# Side-chain choices in a minibinder for a MarR family regulator

A lone tryptophan sits in a loop of this binding site, in the company of several arginines and a stretch of leucines and isoleucines. The target is a MarR family winged helix-turn-helix transcriptional regulator from Actinomycetes, and the binder has 90 residues. All structures and binding outcomes here are computed, with no experimental measurements behind them.

Target sequence: MSEGDVDLAVLFERIVRLQVDLFTAVDARLRRELDLLLIALLPMRVIAANPGCRVQEIADGLGISVGGASKSADRLERGGWVRRIDNPSDRRSSVLELTAEGERMVAAGSSIIRDELRTRAAPILGERDLARFAADIDRLLLRPEPAPRTPQAP

Starting binder: MISPDDHAHLLVQEAFLNDLSDDELAQIVSDAAEQRSDSAALPFLERLRDKVEQLAEENEGNQSDEDTERIYTSIIDQINAGIERYRAAQ

Modelled complex:
């Protein structure tokens, strides 16, 4: 079988299997080591990465419904990891920020994600092939870059 | 074809992340069963239910709360409804 004869239906099924395997492994470690669910960590990571984050940005960042993102924000607020603050330029919208504890949980949880994936992948792929795999995933996940907010001279 | 065990994991992930309603859960379960042949749909649903029940039991000792239990119950209820529809059609 040549490298050009990949069965793409099989590949899709294997990607699903891999997602499930990785999600389950990371979630188990987060629960064991931090008493934290991966479904809680994921929205916190979106908040950490997006200053001025609102519920819509969580929905967009995770590819989930606005209702699901809103429920996640509520649970994170009750848990003391997220707070809602007024947007100084738009008082009718709610901005989400991590609390100090939320920041610590994101840092620790993100370290667990990185360690689990490296532990699983590095012995199989090696460092160079792992970097190539990550780059190929990024290429497959196309995201339009937002227009600049402030015009700049060429 | 996505295995029943992988479907169970994905269904639980989506139910928790998306705050899925009973109708949305029922539609996802129905769509998955309809991908199977007529003779395979009921065994698929029965394995799906068994796996979700296993996942629910595994979560009771770690982070069980009323919201978590309700979500698992909703998933299992919709799978059972699907099983009953396929049994009635036979």
């Amino acid at each position: 079988m040549s490298e050009g004869d990949v069965d793409l239906a099989v590949l899709f099924e294997r990607i699903v299997r891999l997602q499930v395997d990785l999600f389950t492994a990371v979630d188990a470690r987060l629960r064991r080591e931090l008493d934290l669910l991966l479904i809680a960590l994921l929205p916190m990571r979106v908040i950490a990465a997006n200053p001025g984050c609102r519920v819509q940005e969580i929905a967009d960042g995770l590819g989930i419904s606005v209702g699901g993102a809103s429920k996640s924000a509520d649970r994170l607020e009750r848990g003391g990891w997220v707070r809602r603050i007024d947007n100084p330029s738009d008082r009718r919208s709610s901005v989400l920020e991590l609390t100090a504890e939320g920041e610590r949980m994101v840092a620790a949880g993100s370290s667990i994600i990185r360690d689990e994936l490296r532990t699983r992948a590095a012995p199989i792929l090696g460092e160079r092939d792992l970097a190539r795999f990550a780059a190929d995933i990024d290429r497959l996940l196309l995201r339009p870059e937002p227009a600049p907010r402030t015009p700049q001279a060429p | 074809m996505i295995s029943p065990d992988d479907h169970a994991h994905l269904l639980v992930q989506e139910a928790f992340l998306n705050d899925l309603s009973d109708d949305e859960l029922a539609q996802i379960v129905s769509d998955a069963a309809e991908q199977r042949s007529d003779s395979a749909a009921l065994p698929f649903l029965e394995r799906l239910r068994d796996k979700v029940e296993q996942l629910a039991e595994e979560n009771e000792g770690n982070q069980s709360d009323e919201d978590t239990e309700r979500i698992y119950t909703s998933i299992i209820d919709q799978i059972n409804a699907g099983i009953e529809r396929y049994r009635a059609a036979q």

Each round makes replacements in the parent, meaning the best binder so far. Residues belong to the binder unless labelled as the target's.

## Round 1: L17W+L48M+N62I+Y86R

With L17W+L48M+N62I+Y86R in place, the binder is predicted to outperform the starting design and becomes the parent. In helix 1, L17 packs only against target I39, whereas the larger W17 also reaches target L42, P43, L62 and I64. Loop residue N62 just grazes target R31 and D35, while I62 settles against both and against target L36 and L37. Positions 48 and 86 make no lasting target contact. Elsewhere, E58 gains a salt bridge to target R31.

Broader hydrophobic packing probably explains the gain, though no replacement can be credited alone.

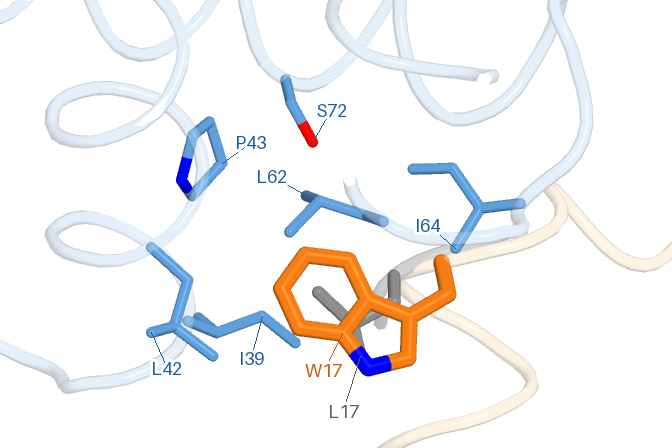
L17W beside target I39, L42, P43, L62 and I64, with the old side chain gray, the new one orange and target residues blue. Each close-up shows one of several predicted models, with close polar atoms joined by dashes; the text follows the consensus of the predictions, so the two can differ.

## Round 2: H9Y+Q13M

Following H9Y+Q13M, the modelled complex shows impaired binding, so the parent stays. Both positions are in helix 1. Y9 keeps the histidine's contact with target V20, trades target T24 for F23 and hydrogen bonds to target D27. M13 still lies against target F23 and adds target I39, but lacks the amide through which Q13 hydrogen bonds to target Q19. Losing that bond may outweigh the new contacts.

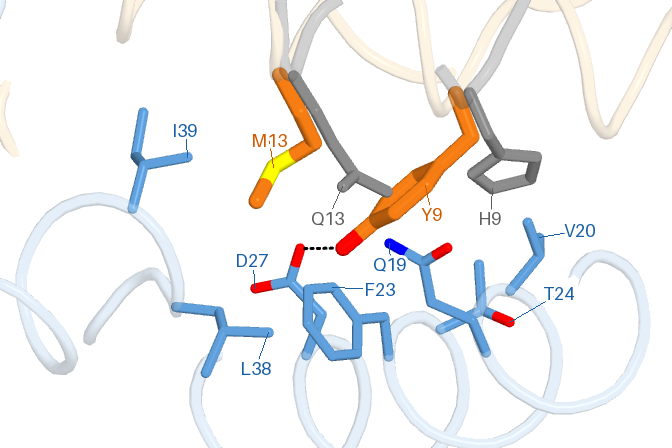
H9Y and Q13M near target Q19, V20, F23, T24, D27 and I39.

## Round 3: N59A+I62T

With N59A+I62T in place, predicted binding is about the same as for the parent, which is kept. N59 in helix 3 only brushes the target here, so alanine gives up little. T62 retains the isoleucine's contacts with target R31, D35, L36 and L37, suggesting that a smaller beta-branched side chain can fill this spot.

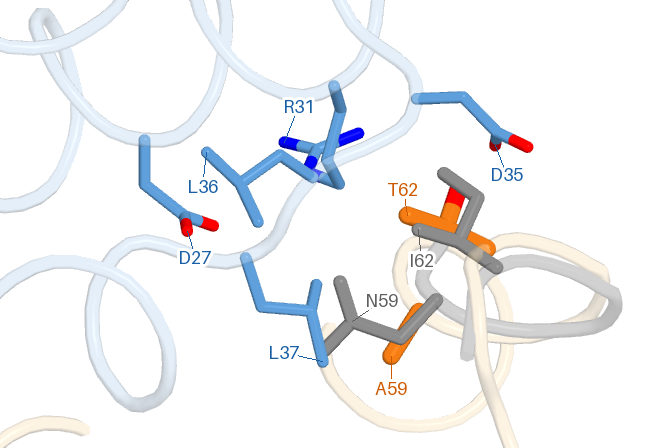
I62T and N59A near target D27, R31, D35, L36 and L37.

## Round 4: Q13F+D67E

For Q13F+D67E, predicted binding is much lower, and the pair is dropped. Like methionine, F13 contacts target F23 and I39 but cannot hydrogen bond to target Q19. In helix 4, D67 has a salt bridge to target R75, while the longer E67 loses it and merely skims target K71 and R78. Either loss could matter, and keeping a charge evidently need not keep its pairing.

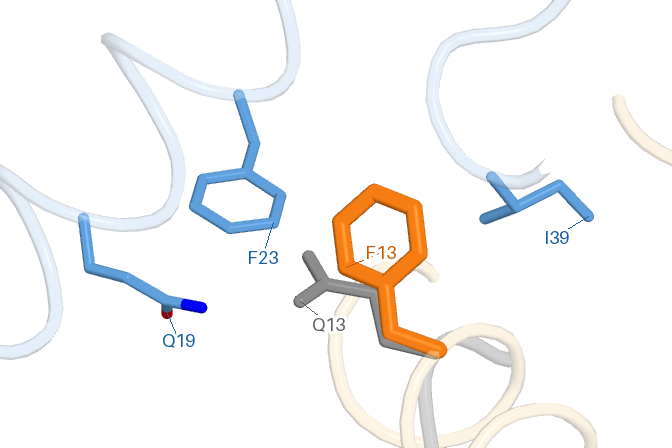
Q13F beside target Q19, F23 and I39.

## Round 5: E34A+L55V

With E34A+L55V in place, the binder is expected to beat the parent and takes over from it. Neither position, in helices 2 and 3 respectively, has a persistent target contact before or after. Elsewhere, N59 gains a hydrogen bond to target R31 and Q63 loses contact with target L37. The contacts offer no clear explanation, so the effect may be indirect.

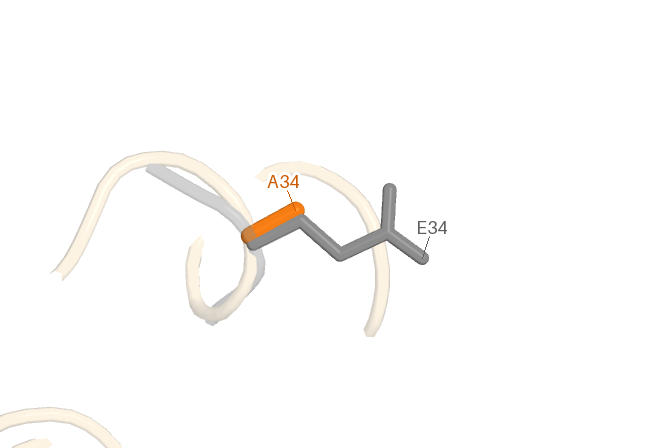
E34A, with no target residue close enough to draw.

## Round 6: E14D+A32W+R85A

Following E14D+A32W+R85A, the complex shows essentially unchanged predicted binding, and the parent stands. These positions in helices 1, 2 and 4 do not engage the target with either side chain. That probably explains why even a new tryptophan makes little difference.

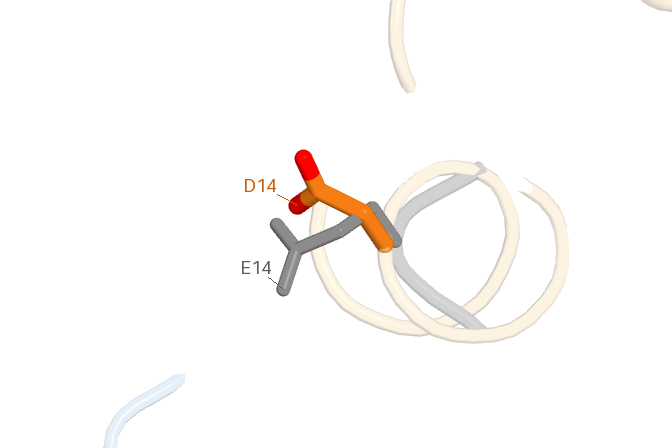
E14D, with no target residue near enough to show.

## Round 7: W17M+D19N+E58D+I62K

With W17M+D19N+E58D+I62K in place, modelled binding is weaker than for the parent, and the set is discarded. M17 keeps target I39 and I64 but loses target L42. Neutral N19, in the loop after helix 1, still touches target K71 without the aspartate's salt bridge. The shorter D58 in helix 3 exchanges a salt bridge to target R31 for a backbone hydrogen bond. K62 holds on to target D35 alone, giving up target R31, L36 and L37. Packing and charge pairing both shrink, so the cost may be shared.

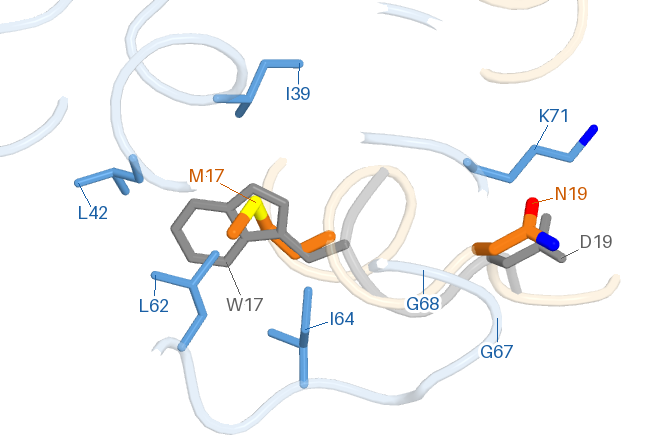
W17M and D19N near target I39, L42, L62, I64 and K71.

## Round 8: F16L+Q63E

For F16L+Q63E, computed binding is far lower, leaving the parent in place. L16 in helix 1 touches target I39, as the phenylalanine does. Loop residue Q63 rests on target W81 and hydrogen bonds to the backbone of target L37. E63 touches both but loses the bond, since a carboxylate cannot donate as an amide does. The salt bridge from D67 to target R75 also disappears. A charge beside nonpolar residues or the missing aromatic ring could be responsible.

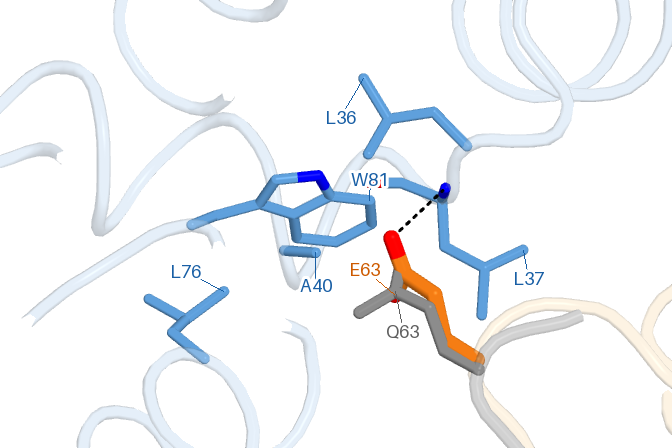
Q63E among target L36, L37, A40, L76 and W81.

## Round 9: Q35M+Q63N

With Q35M+Q63N in place, the binder is predicted to match the parent and is not adopted. Position 35 in helix 2 stays off the target. N63 keeps the contact with target W81 but drops the hydrogen bond to target L37. That bond therefore looks dispensable, and its loss is unlikely to explain round 8 by itself.

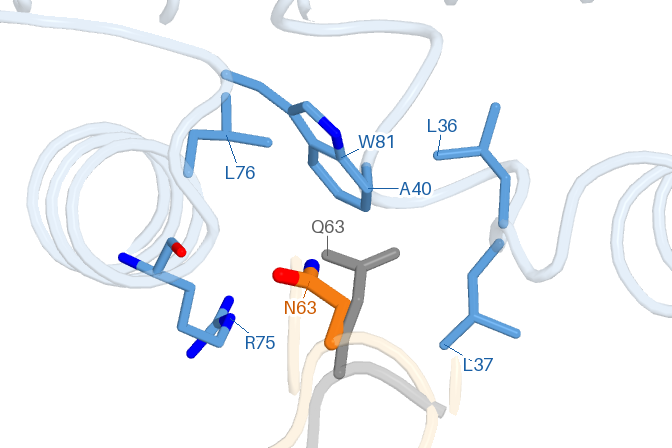
Q63N near target L36, L37, A40 and W81.

## Round 10: Q35M+D65N

Following Q35M+D65N, the predicted complex shows poorer binding, so the parent remains. M35 again makes no lasting contact. Loop residue D65 forms a salt bridge with target R78, whereas the similarly shaped but neutral N65 only brushes target R75 and R78. Since Q35M appears harmless in round 9, the lost charge is the likely cause.

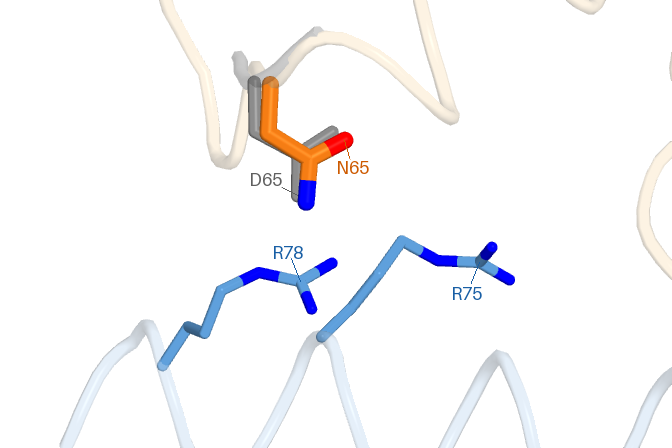
D65N beside target R75 and R78.

## Round 11: F16W+D19E+E58M

With F16W+D19E+E58M in place, binding is predicted to be weaker than for the parent, which carries on. W16 extends beyond target I39 to target L37 and R75. E19 touches target G67 and K71 but loses the salt bridge to the lysine, and uncharged M58 loses the one to target R31. N18 also gives up a backbone hydrogen bond to target S65. The extra aromatic surface apparently does not make up for these polar losses.

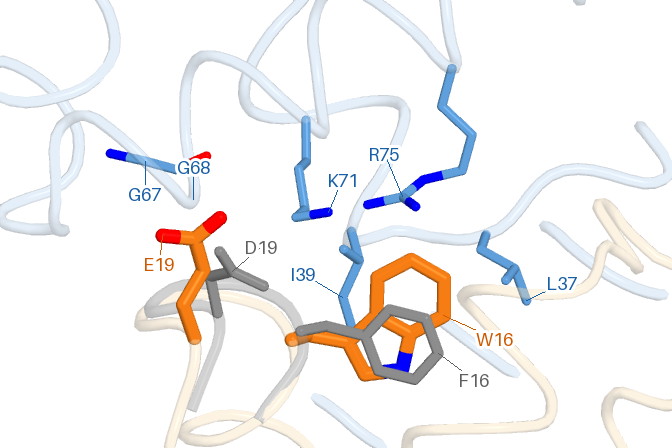
D19E and F16W near target L37, I39, G67, K71 and R75.

## Round 12: D6K+L10F+D19S

For D6K+L10F+D19S, expected binding is sharply lower, and nothing is carried forward. In helix 1, K6 turns a salt bridge with target R17 into a close approach of positive charges, and F10 loses the leucine's contact with target V20. S19 hydrogen bonds to the backbone of target G68 instead of pairing with target K71. Repulsion is a plausible contributor, although every replacement sacrifices something.

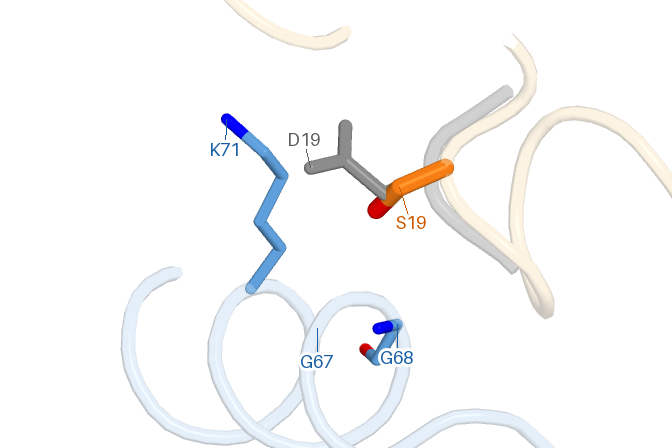
D19S near target G67, G68 and K71.

## Round 13: A8G+K51V+E60A

With A8G+K51V+E60A in place, the modelled binder outperforms the parent and succeeds it. The positions lie in helix 1, helix 3 and the following loop, and none has a sustained target contact before or after. Direct contacts do not account for this gain.

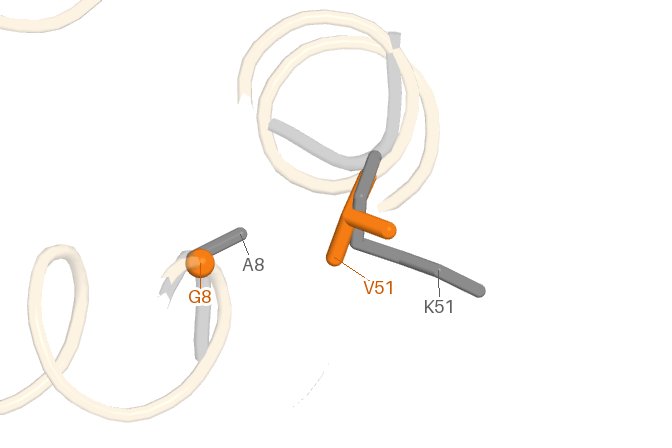
A8G and K51V, with no target residue within drawing range.

## Round 14: L10T+N59Y+Q63I

Following L10T+N59Y+Q63I, predicted binding is severely impaired, and the parent is retained. In the parent, L10 lies against target V20, N59 hydrogen bonds to target R31 and touches target L37, and Q63 rests on target W81. The variant cannot be placed reliably on the target, so its contacts are unknown and no single replacement can be blamed.

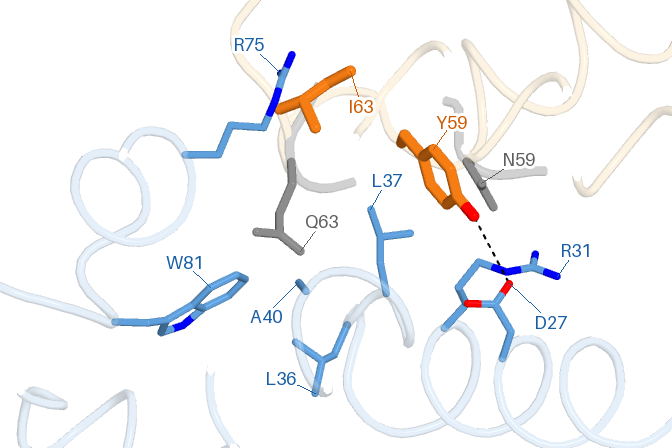
N59Y and Q63I shown with target R31, L36, L37 and W81.

## Round 15: F16H+Q63K

With F16H+Q63K in place, computed binding is far weaker than for the parent, so both are dropped. F16 packs against target I39 and R75, while the smaller, more polar H16 only grazes the arginine. K63 leaves target W81 and finds no stable partner. D6 also loses its salt bridge to target R17, hinting at a disturbance across the interface.

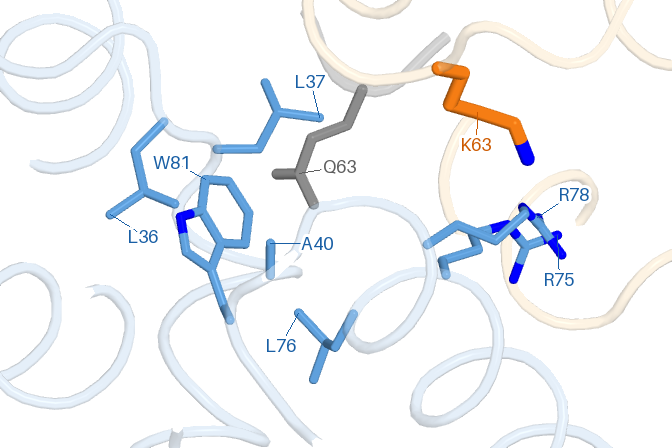
Q63K near target L37, R75, R78 and W81.

## Round 16: I62A+Q63K

For I62A+Q63K, predicted binding is lower, and the parent holds. A62 keeps target R31 and L37 but loses packing on target D35 and L36, making a backbone hydrogen bond to the aspartate instead. This time K63 stays against target W81 and hydrogen bonds with target D35 and G79. The new bonds seemingly fail to offset reduced packing or a positive charge near the target's arginines. The milder drop than in round 15 suggests that F16H contributes there.

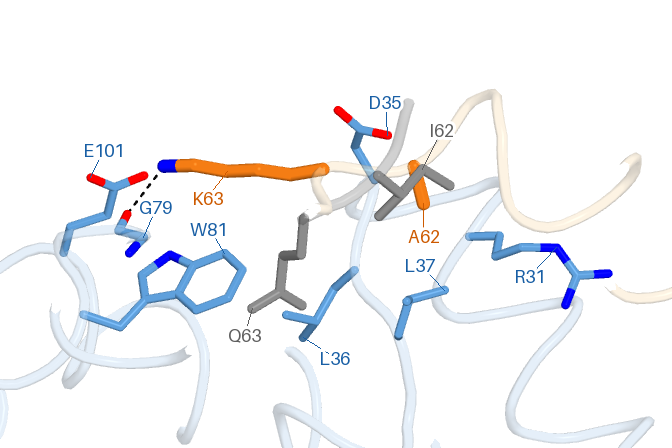
Q63K and I62A near target R31, D35, L36, L37, G79 and W81.

## What this target wants from a binder

The best design comes from round 13 and carries the replacements of rounds 1, 5 and 13. It is predicted to bind far better than the starting design, with a confidently modelled interface.

Final binder: MISPDDHGHLLVQEAFWNDLSDDELAQIVSDAAAQRSDSAALPFLERMRDVVEQVAEENAGIQSDEDTERIYTSIIDQINAGIERRRAAQ

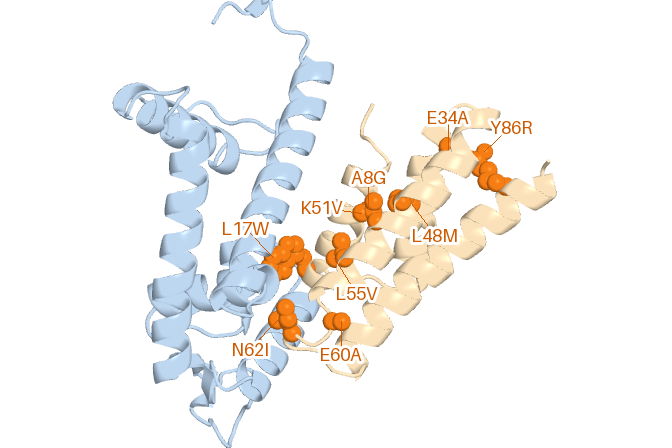
The final complex, with the target pale blue, the binder pale orange and side chains that differ from the start as orange spheres.

The predictions favor a hydrophobic center, with F16 against target I39 and W17 spanning target I39, L42, P43, L62 and I64. They also favor L10 on target V20 and a beta-branched isoleucine or threonine at position 62, beside target L36 and L37.

Neutral amides suit the polar contacts: Q13 with target Q19, N18 with the backbone of target S65, and glutamine or asparagine at 63 against target W81. Acidic residues answer the target's positive charges, with D6, D19, E58, D65 and D67 pairing with target R17, K71, R31, R78 and R75 respectively.

The models argue against neutralizing, reversing or resizing those acids, putting hydrophobic residues at 13, replacing F16, shrinking W17, or placing a charge at 63 or lysine at 62. These preferences come from combined replacements, so individual effects remain uncertain. Positions off the interface also deserve attention, since two of the predicted gains arise there.